# Varying an antibody against TrmB

The target is TrmB, a bacterial sugar-specific transcriptional regulator, though the sequence used here may be only one domain of it. The site runs from the end of a helix across neighbouring strands and into a loop. The binder is an antibody Fv, a pair of heavy and light variable domains.

Target sequence: MAKTKAKKPDRHLTSKTPSNTPQAHHEGETSHGWTFLTNHSHVLILLDTNSELVLREVAARVGITERAVQRIVHDLEEGGFIEIERVGRKNRYVVHKDQPLRHSIEAHRKIGDLLKLVSGK

Starting design: VH: EVQLVESGGGLVQPGRSLRLSCAASGFTFSDYSMNWVRQAPGKGLEWVSGIRSDDGQTSYADSVQGRFTISRDNGKNSLYLQMNSLRAEDTALYFCAKFYSMSFGPDGKDVWGQGTMVTVSS VL: QSELTQPRSVSGSPGQSVTISCTGSSSNPGVFTLVHWYQQHPGKAPKLLISGSSYRPSGVPDRFSGSKSGNTASLTISGLQAEDEADYYCQSRDPSRNVRVFGTGTDVTVL

All structures are predicted, and each effect reflects a computed assessment of the interface rather than a measurement. Numbering runs sequentially along each chain, without an antibody scheme. Binder residues are labelled heavy or light, and each variant is compared with the reference, the best design so far.

In the starting model, heavy CDR-H3 lies against target V73, H74, E77 and I84. Heavy CDR-H1 hydrogen-bonds to target H74 and E78, while heavy D54 and D55 form salt bridges with target R102. Light L34 and Y55 rest on the strand carrying target E83 to R86.

## Heavy D31E + heavy F104Y

Heavy D31E + heavy F104Y leaves predicted binding about the same. The longer glutamate keeps the negative charge, but the backbone hydrogen bond to target H74 disappears. Tyrosine lies against H74 as phenylalanine does, suggesting that either ring suits this spot. The starting design remains the reference.

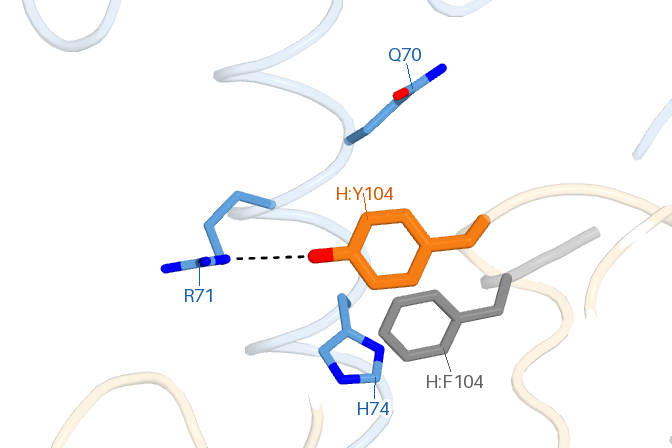
Heavy F104Y, with the old side chain in gray, the new one in orange, and target Q70, R71 and H74 in blue. The close-ups each come from a single predicted structure, whose polar contacts are dashed; a bond that most other predictions lack is treated as absent in the text.

## Heavy D31S

Heavy D31S is predicted to weaken binding. The aspartate makes a backbone hydrogen bond to target H74, but the serine variant cannot be placed reliably, so contacts cannot explain the result. Since glutamate is tolerated in the previous variant, negative charge may matter here.

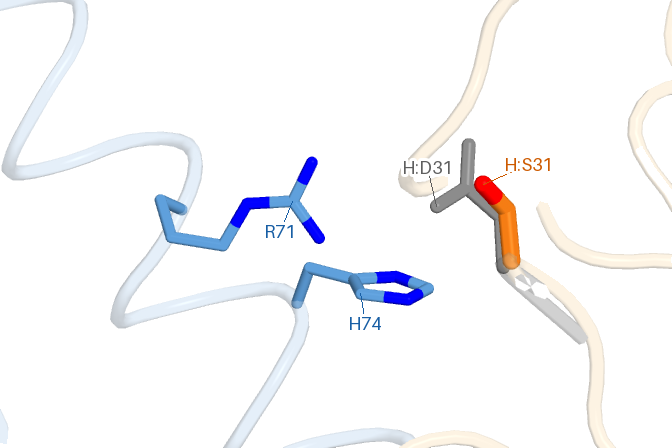
Heavy D31S laid onto the reference pose, near target R71 and H74.

## Heavy D31E + heavy S33Y

With heavy D31E + heavy S33Y, predicted binding is essentially unchanged, and the reference stays. The glutamate again gives up target H74 and only grazes target E78. Heavy S33 holds E78 through both backbone and side chain, whereas tyrosine keeps just the backbone bond. In this setting, the serine hydroxyl appears dispensable.

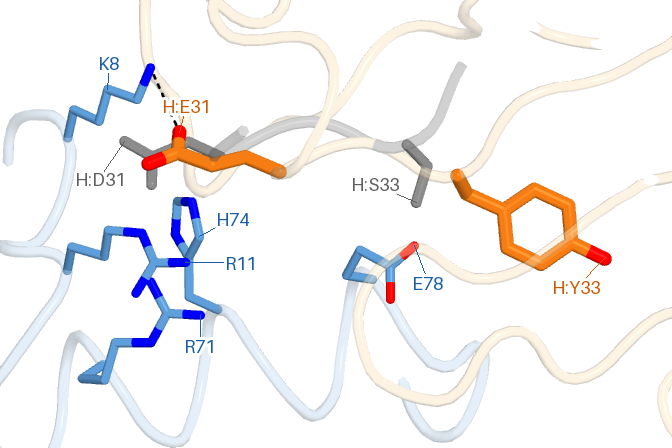
Heavy D31E + heavy S33Y, with target residues including R71, H74 and E78.

## Heavy R52T + light P95S

Heavy R52T + light P95S is predicted to strengthen binding greatly. Heavy R52 hydrogen-bonds to the backbone of target G79, but also puts its positive charge near target R102. The small, neutral threonine rests against target E78 instead, and neighbouring heavy S53 gains a backbone hydrogen bond to that glutamate. Light P95 only brushes target Q99, while serine sits against target H96.

Elsewhere, heavy M102 gains contact with target R86, although heavy D54 comes near the like charge of target E78. Relief of repulsion between the arginines is a plausible reason for the gain, but neither change is tested alone. Both carry forward into the new reference.

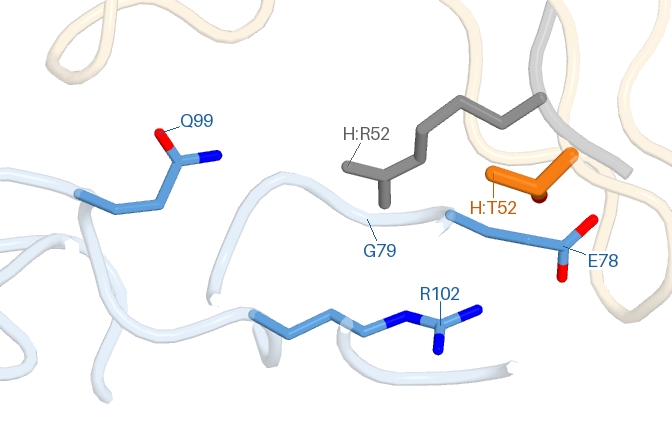
Heavy R52T beside target E78, G79, Q99 and R102.

## Heavy S53I

Weaker binding is predicted for heavy S53I. Serine hydrogen-bonds to target E78 through both backbone and hydroxyl. Isoleucine, bulkier and nonpolar, lies against target R71, H74 and D75 instead. Heavy S33 loses a hydrogen bond to E78 and heavy T52 loses its packing there, while heavy CDR-H1 picks up target R67 and R71. Those new contacts apparently do not repay the disruption around E78.

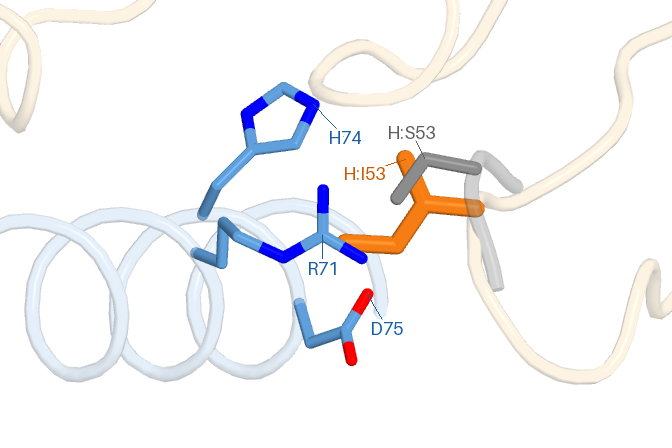
Heavy S53I near target R71, H74 and D75, with the old binder laid onto the new pose.

## Heavy T52R + heavy F104H

Heavy T52R + heavy F104H is predicted to weaken binding sharply. Arginine returns to target G79 and the like charge of target R102, and heavy S53 loses its backbone bond to target E78. Histidine keeps the ring contact with target H74 and adds a hydrogen bond. This fits the idea that arginine is poorly suited to heavy position 52, though the more polar histidine ring could also carry a cost.

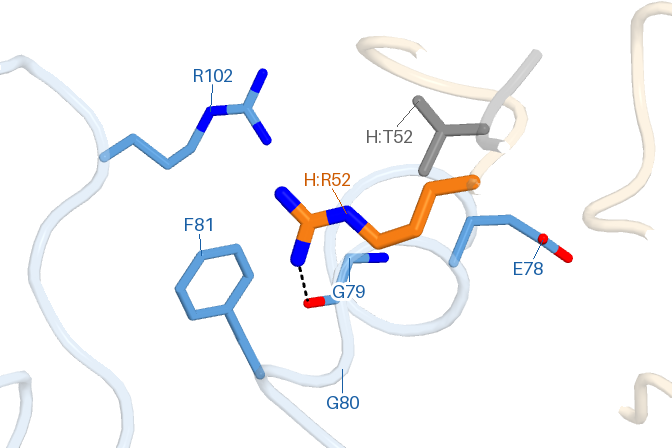
Heavy T52R with target E78, G79, G80, F81 and R102.

## Heavy S103A

Removing a hydroxyl through heavy S103A is predicted to weaken binding. Alanine still nestles against target V73 and H74, but the serine's hydrogen bonds to target H74 and E77 give way to a backbone bond to target Q70. Heavy S33 and T52 also lose contacts with target E78 as heavy CDR-H1 engages target R67 and R71. The hydroxyl probably helps align the binder along the helix.

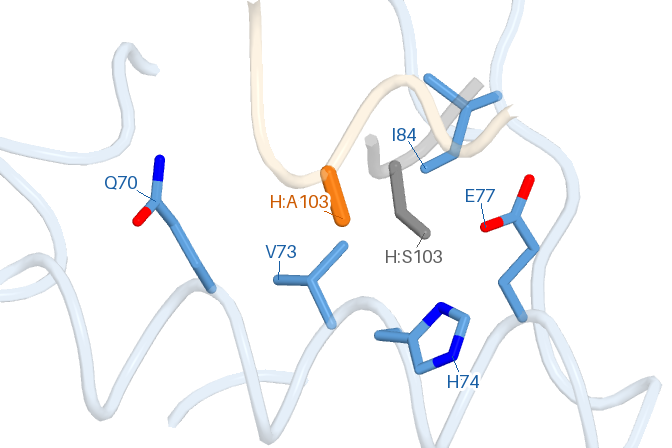
Heavy S103A among target Q70, V73, H74, E77 and I84.

## Light S95T + light N98Y

Predicted binding weakens with light S95T + light N98Y. Threonine exchanges the serine's contact with target H96 for a backbone hydrogen bond to target Q99. Tyrosine settles against target G79, where asparagine only skims G79, G80 and Q99. Light R93 also loses contact with target G80. Extra bulk may disturb the fit of this light loop, but the two changes cannot be separated.

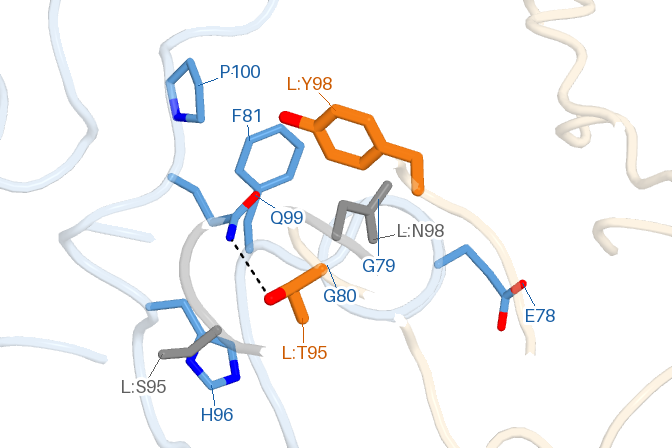
Light S95T + light N98Y, with target residues including G79, G80, H96 and Q99.

## Light S95H + light S96Y

Light S95H + light S96Y is predicted to weaken binding. Histidine keeps the contact with target H96 and adds packing and a backbone bond at target Q99. Tyrosine leans on target D98, which light S96 hardly reaches. Meanwhile, heavy P106 loses target R86 and light R93 loses target G80. The local gains may come at the expense of fit elsewhere.

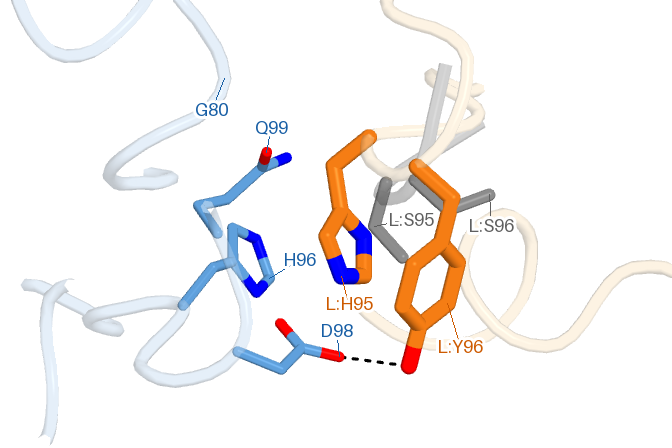
Light S95H + light S96Y near target G80, H96, D98 and Q99, with the old binder laid onto the new pose.

## Heavy M102K

A large loss of binding is predicted for heavy M102K. Methionine lays its flexible, nonpolar side chain across target I84 and R86 while its backbone bonds to target E77. The lysine variant has no dependable modelled placement, so its contacts are unknown. A positive charge would plausibly sit badly between a hydrophobic isoleucine and an arginine.

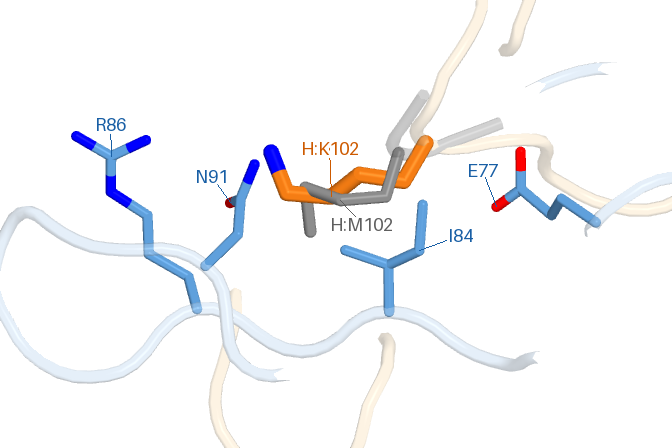
Heavy M102K with target E77, I84, R86 and N91.

## Light T33V + light L34N

Together, light T33V + light L34N are predicted to weaken binding substantially. Light T33 touches target V94, whereas valine meets target E83 and H96. Light L34 covers target E83, I84 and E85, but the polar asparagine makes only glancing contact with E77, E83 and I84.

The whole binder shifts, and the heavy chain trades contacts at target H74 and E78 for others at R67 and R71. Leucine's packing on the strand may help seat both chains, although the loss of the threonine hydroxyl could contribute too.

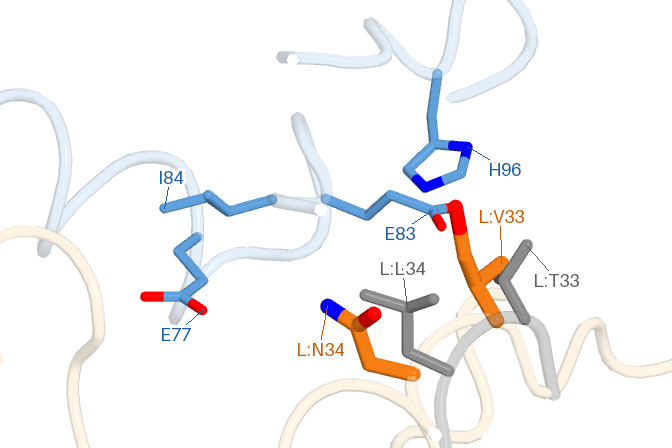
Light T33V + light L34N near target E77, E83, I84 and H96, with the old binder laid onto the new pose.

## Light S95Y

Light S95Y makes little difference to predicted binding and is not kept. Tyrosine retains the serine's contact with target H96, reaches target G80 and E83, and forms hydrogen bonds to E83 and Q99. However, light R93 loses its packing on G80 and E83, and light L34 loses target I84. The ring seems largely to take over surface that a neighbour already covers.

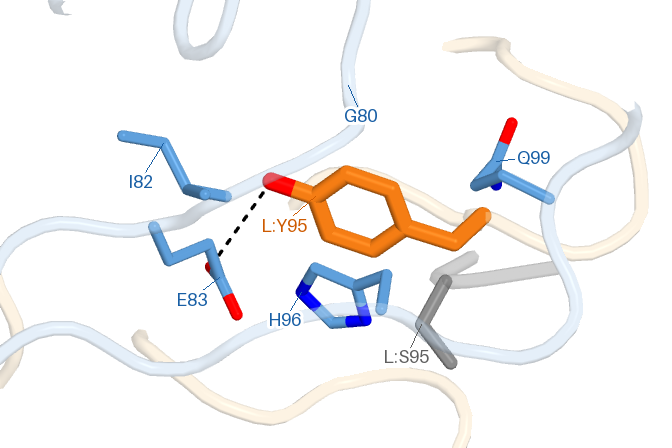
Light S95Y among target G80, I82, E83, H96 and Q99.

## Heavy S101R + heavy P106K

Heavy S101R + heavy P106K is predicted to weaken binding severely. Arginine replaces the serine's hydrogen bond to target E77 with packing on E77 and E78 and a salt bridge to E78. Lysine finds no lasting partner, where proline rests against target R86. Heavy S103 also loses target V73 and its side-chain bond to target H74. Even beside two glutamates, added positive charge does not appear to compensate for a disturbed loop.

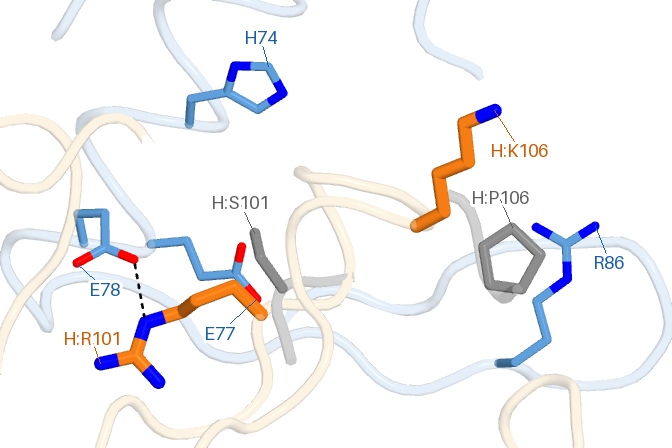
Heavy S101R + heavy P106K with target H74, E77, E78 and R86.

## Light G30S

Light G30S is predicted to strengthen binding. Neither glycine nor serine makes steady contact with the target, so the effect looks indirect. In light CDR-L3, R93 leaves target G80 and bonds to the backbone of target E77, S96 settles against target D98, and R97 gains a backbone bond to target Q99. Serine is less flexible than glycine and may steady light CDR-L1 in a way that helps the adjacent loop. This variant becomes the reference.

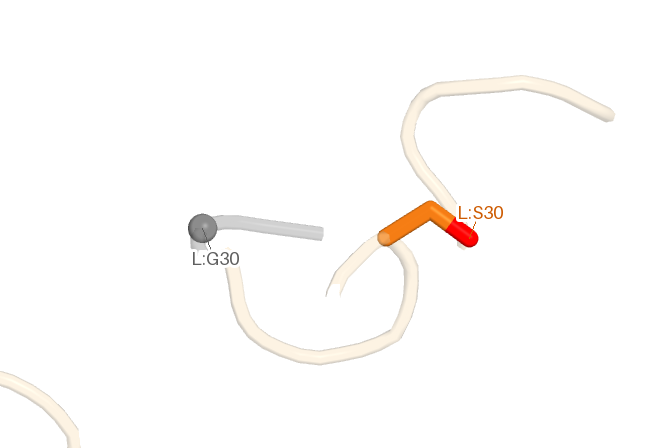
Light G30S, with the old binder laid onto the new pose and no target residue close enough to draw.

## Light N98S

For light N98S, the prediction is weaker binding. In the current reference, asparagine bonds to the backbone of target E78 and lies against target G79. The shorter serine bonds to the G79 backbone and target Q99 instead. Heavy D31 gains a salt bridge with target R71 and heavy Q57 a bond to G79, but the amide's reach to the helix end seems to be worth more.

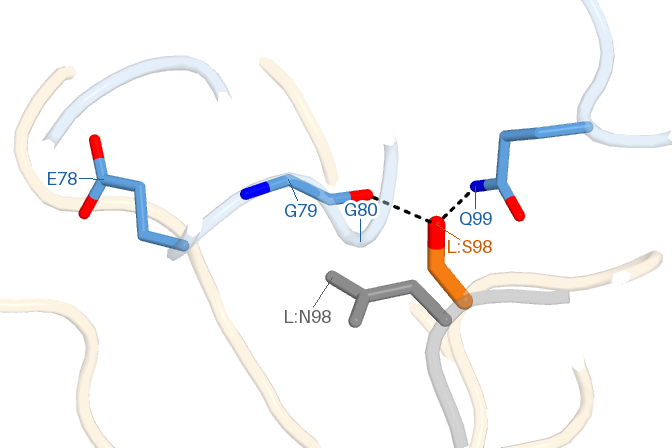
Light N98S beside target E78, G79, G80 and Q99.

## Light L34V

Light L34V is predicted to weaken binding. Valine touches target E83, I84 and E85, just as leucine does. The difference appears in the other chain, where heavy S101, M102 and S103 each lose a hydrogen bond to target E77, and new contacts form with target R71 and H74. Leucine's length and nonpolar shape may set the spacing that lets heavy CDR-H3 grip E77.

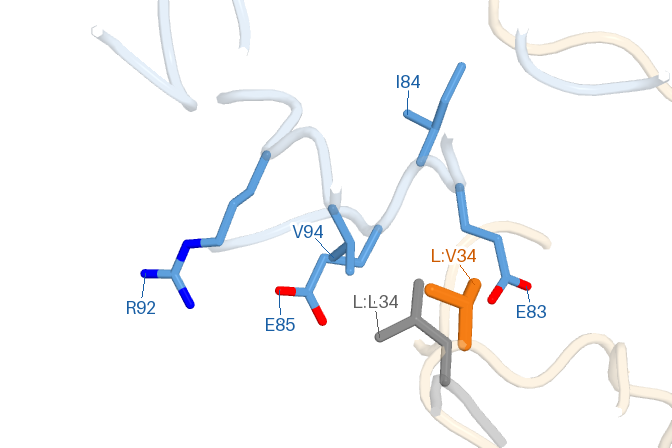
Light L34V with target E83, I84, E85, R92 and V94.

## Heavy M102R + light R97S

Much weaker binding is predicted with heavy M102R + light R97S. The new arginine keeps methionine's contacts with target E77, I84 and R86 and adds a hydrogen bond to target N91, but places positive charge next to R86. The light serine preserves the backbone bond to target Q99, though light N98 loses its bond to target E78. Repulsion from R86 is a likely contributor, consistent with heavy M102K alone, but the light change may share responsibility.

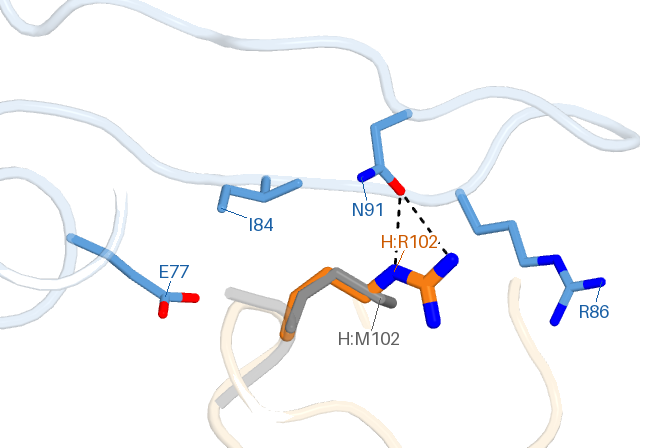
Heavy M102R beside target E77, I84, R86 and N91.

## The best design and what the target favors

The best design in this series carries heavy R52T + light P95S + light G30S. It is predicted to bind much more strongly than the start, and its interface is modelled with confidence.

Final design: VH: EVQLVESGGGLVQPGRSLRLSCAASGFTFSDYSMNWVRQAPGKGLEWVSGITSDDGQTSYADSVQGRFTISRDNGKNSLYLQMNSLRAEDTALYFCAKFYSMSFGPDGKDVWGQGTMVTVSS VL: QSELTQPRSVSGSPGQSVTISCTGSSSNPSVFTLVHWYQQHPGKAPKLLISGSSYRPSGVPDRFSGSKSGNTASLTISGLQAEDEADYYCQSRDSSRNVRVFGTGTDVTVL

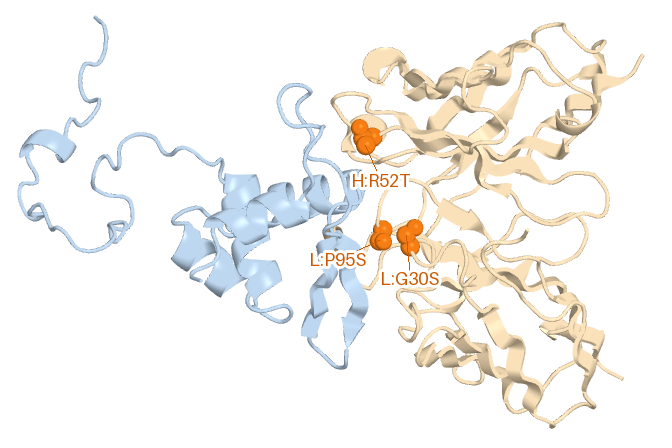
The whole final complex, with the target in pale blue, the binder in pale orange and side chains that differ from the start as orange spheres.

At the helix, the predictions favor small polar side chains around target E77 and E78. Heavy S101 and S103 and the backbone of heavy M102 hold E77, while heavy S33, T52 and S53 surround E78, with tyrosine tolerated at heavy 33. Variants that trade these contacts for target R67 or R71 fare worse. Phenylalanine or tyrosine at heavy 104 suits target H74, and an acidic residue appears preferable at heavy 31.

Along the strand, they favor uncharged packing: methionine at heavy 102 against target I84 and R86, leucine at light 34 across target E83 to E85, and possibly proline at heavy 106. In the other light positions, asparagine at 98 reaches the helix end, serine or tyrosine at 95 meets target H96, and serine at 30 seems to help from outside the interface.

The main thing to avoid is positive charge near target R86 or R102, the latter being paired with heavy D55 in the final model. Extra bulk also deserves caution, because a side chain that adds contacts of its own often costs its neighbours theirs.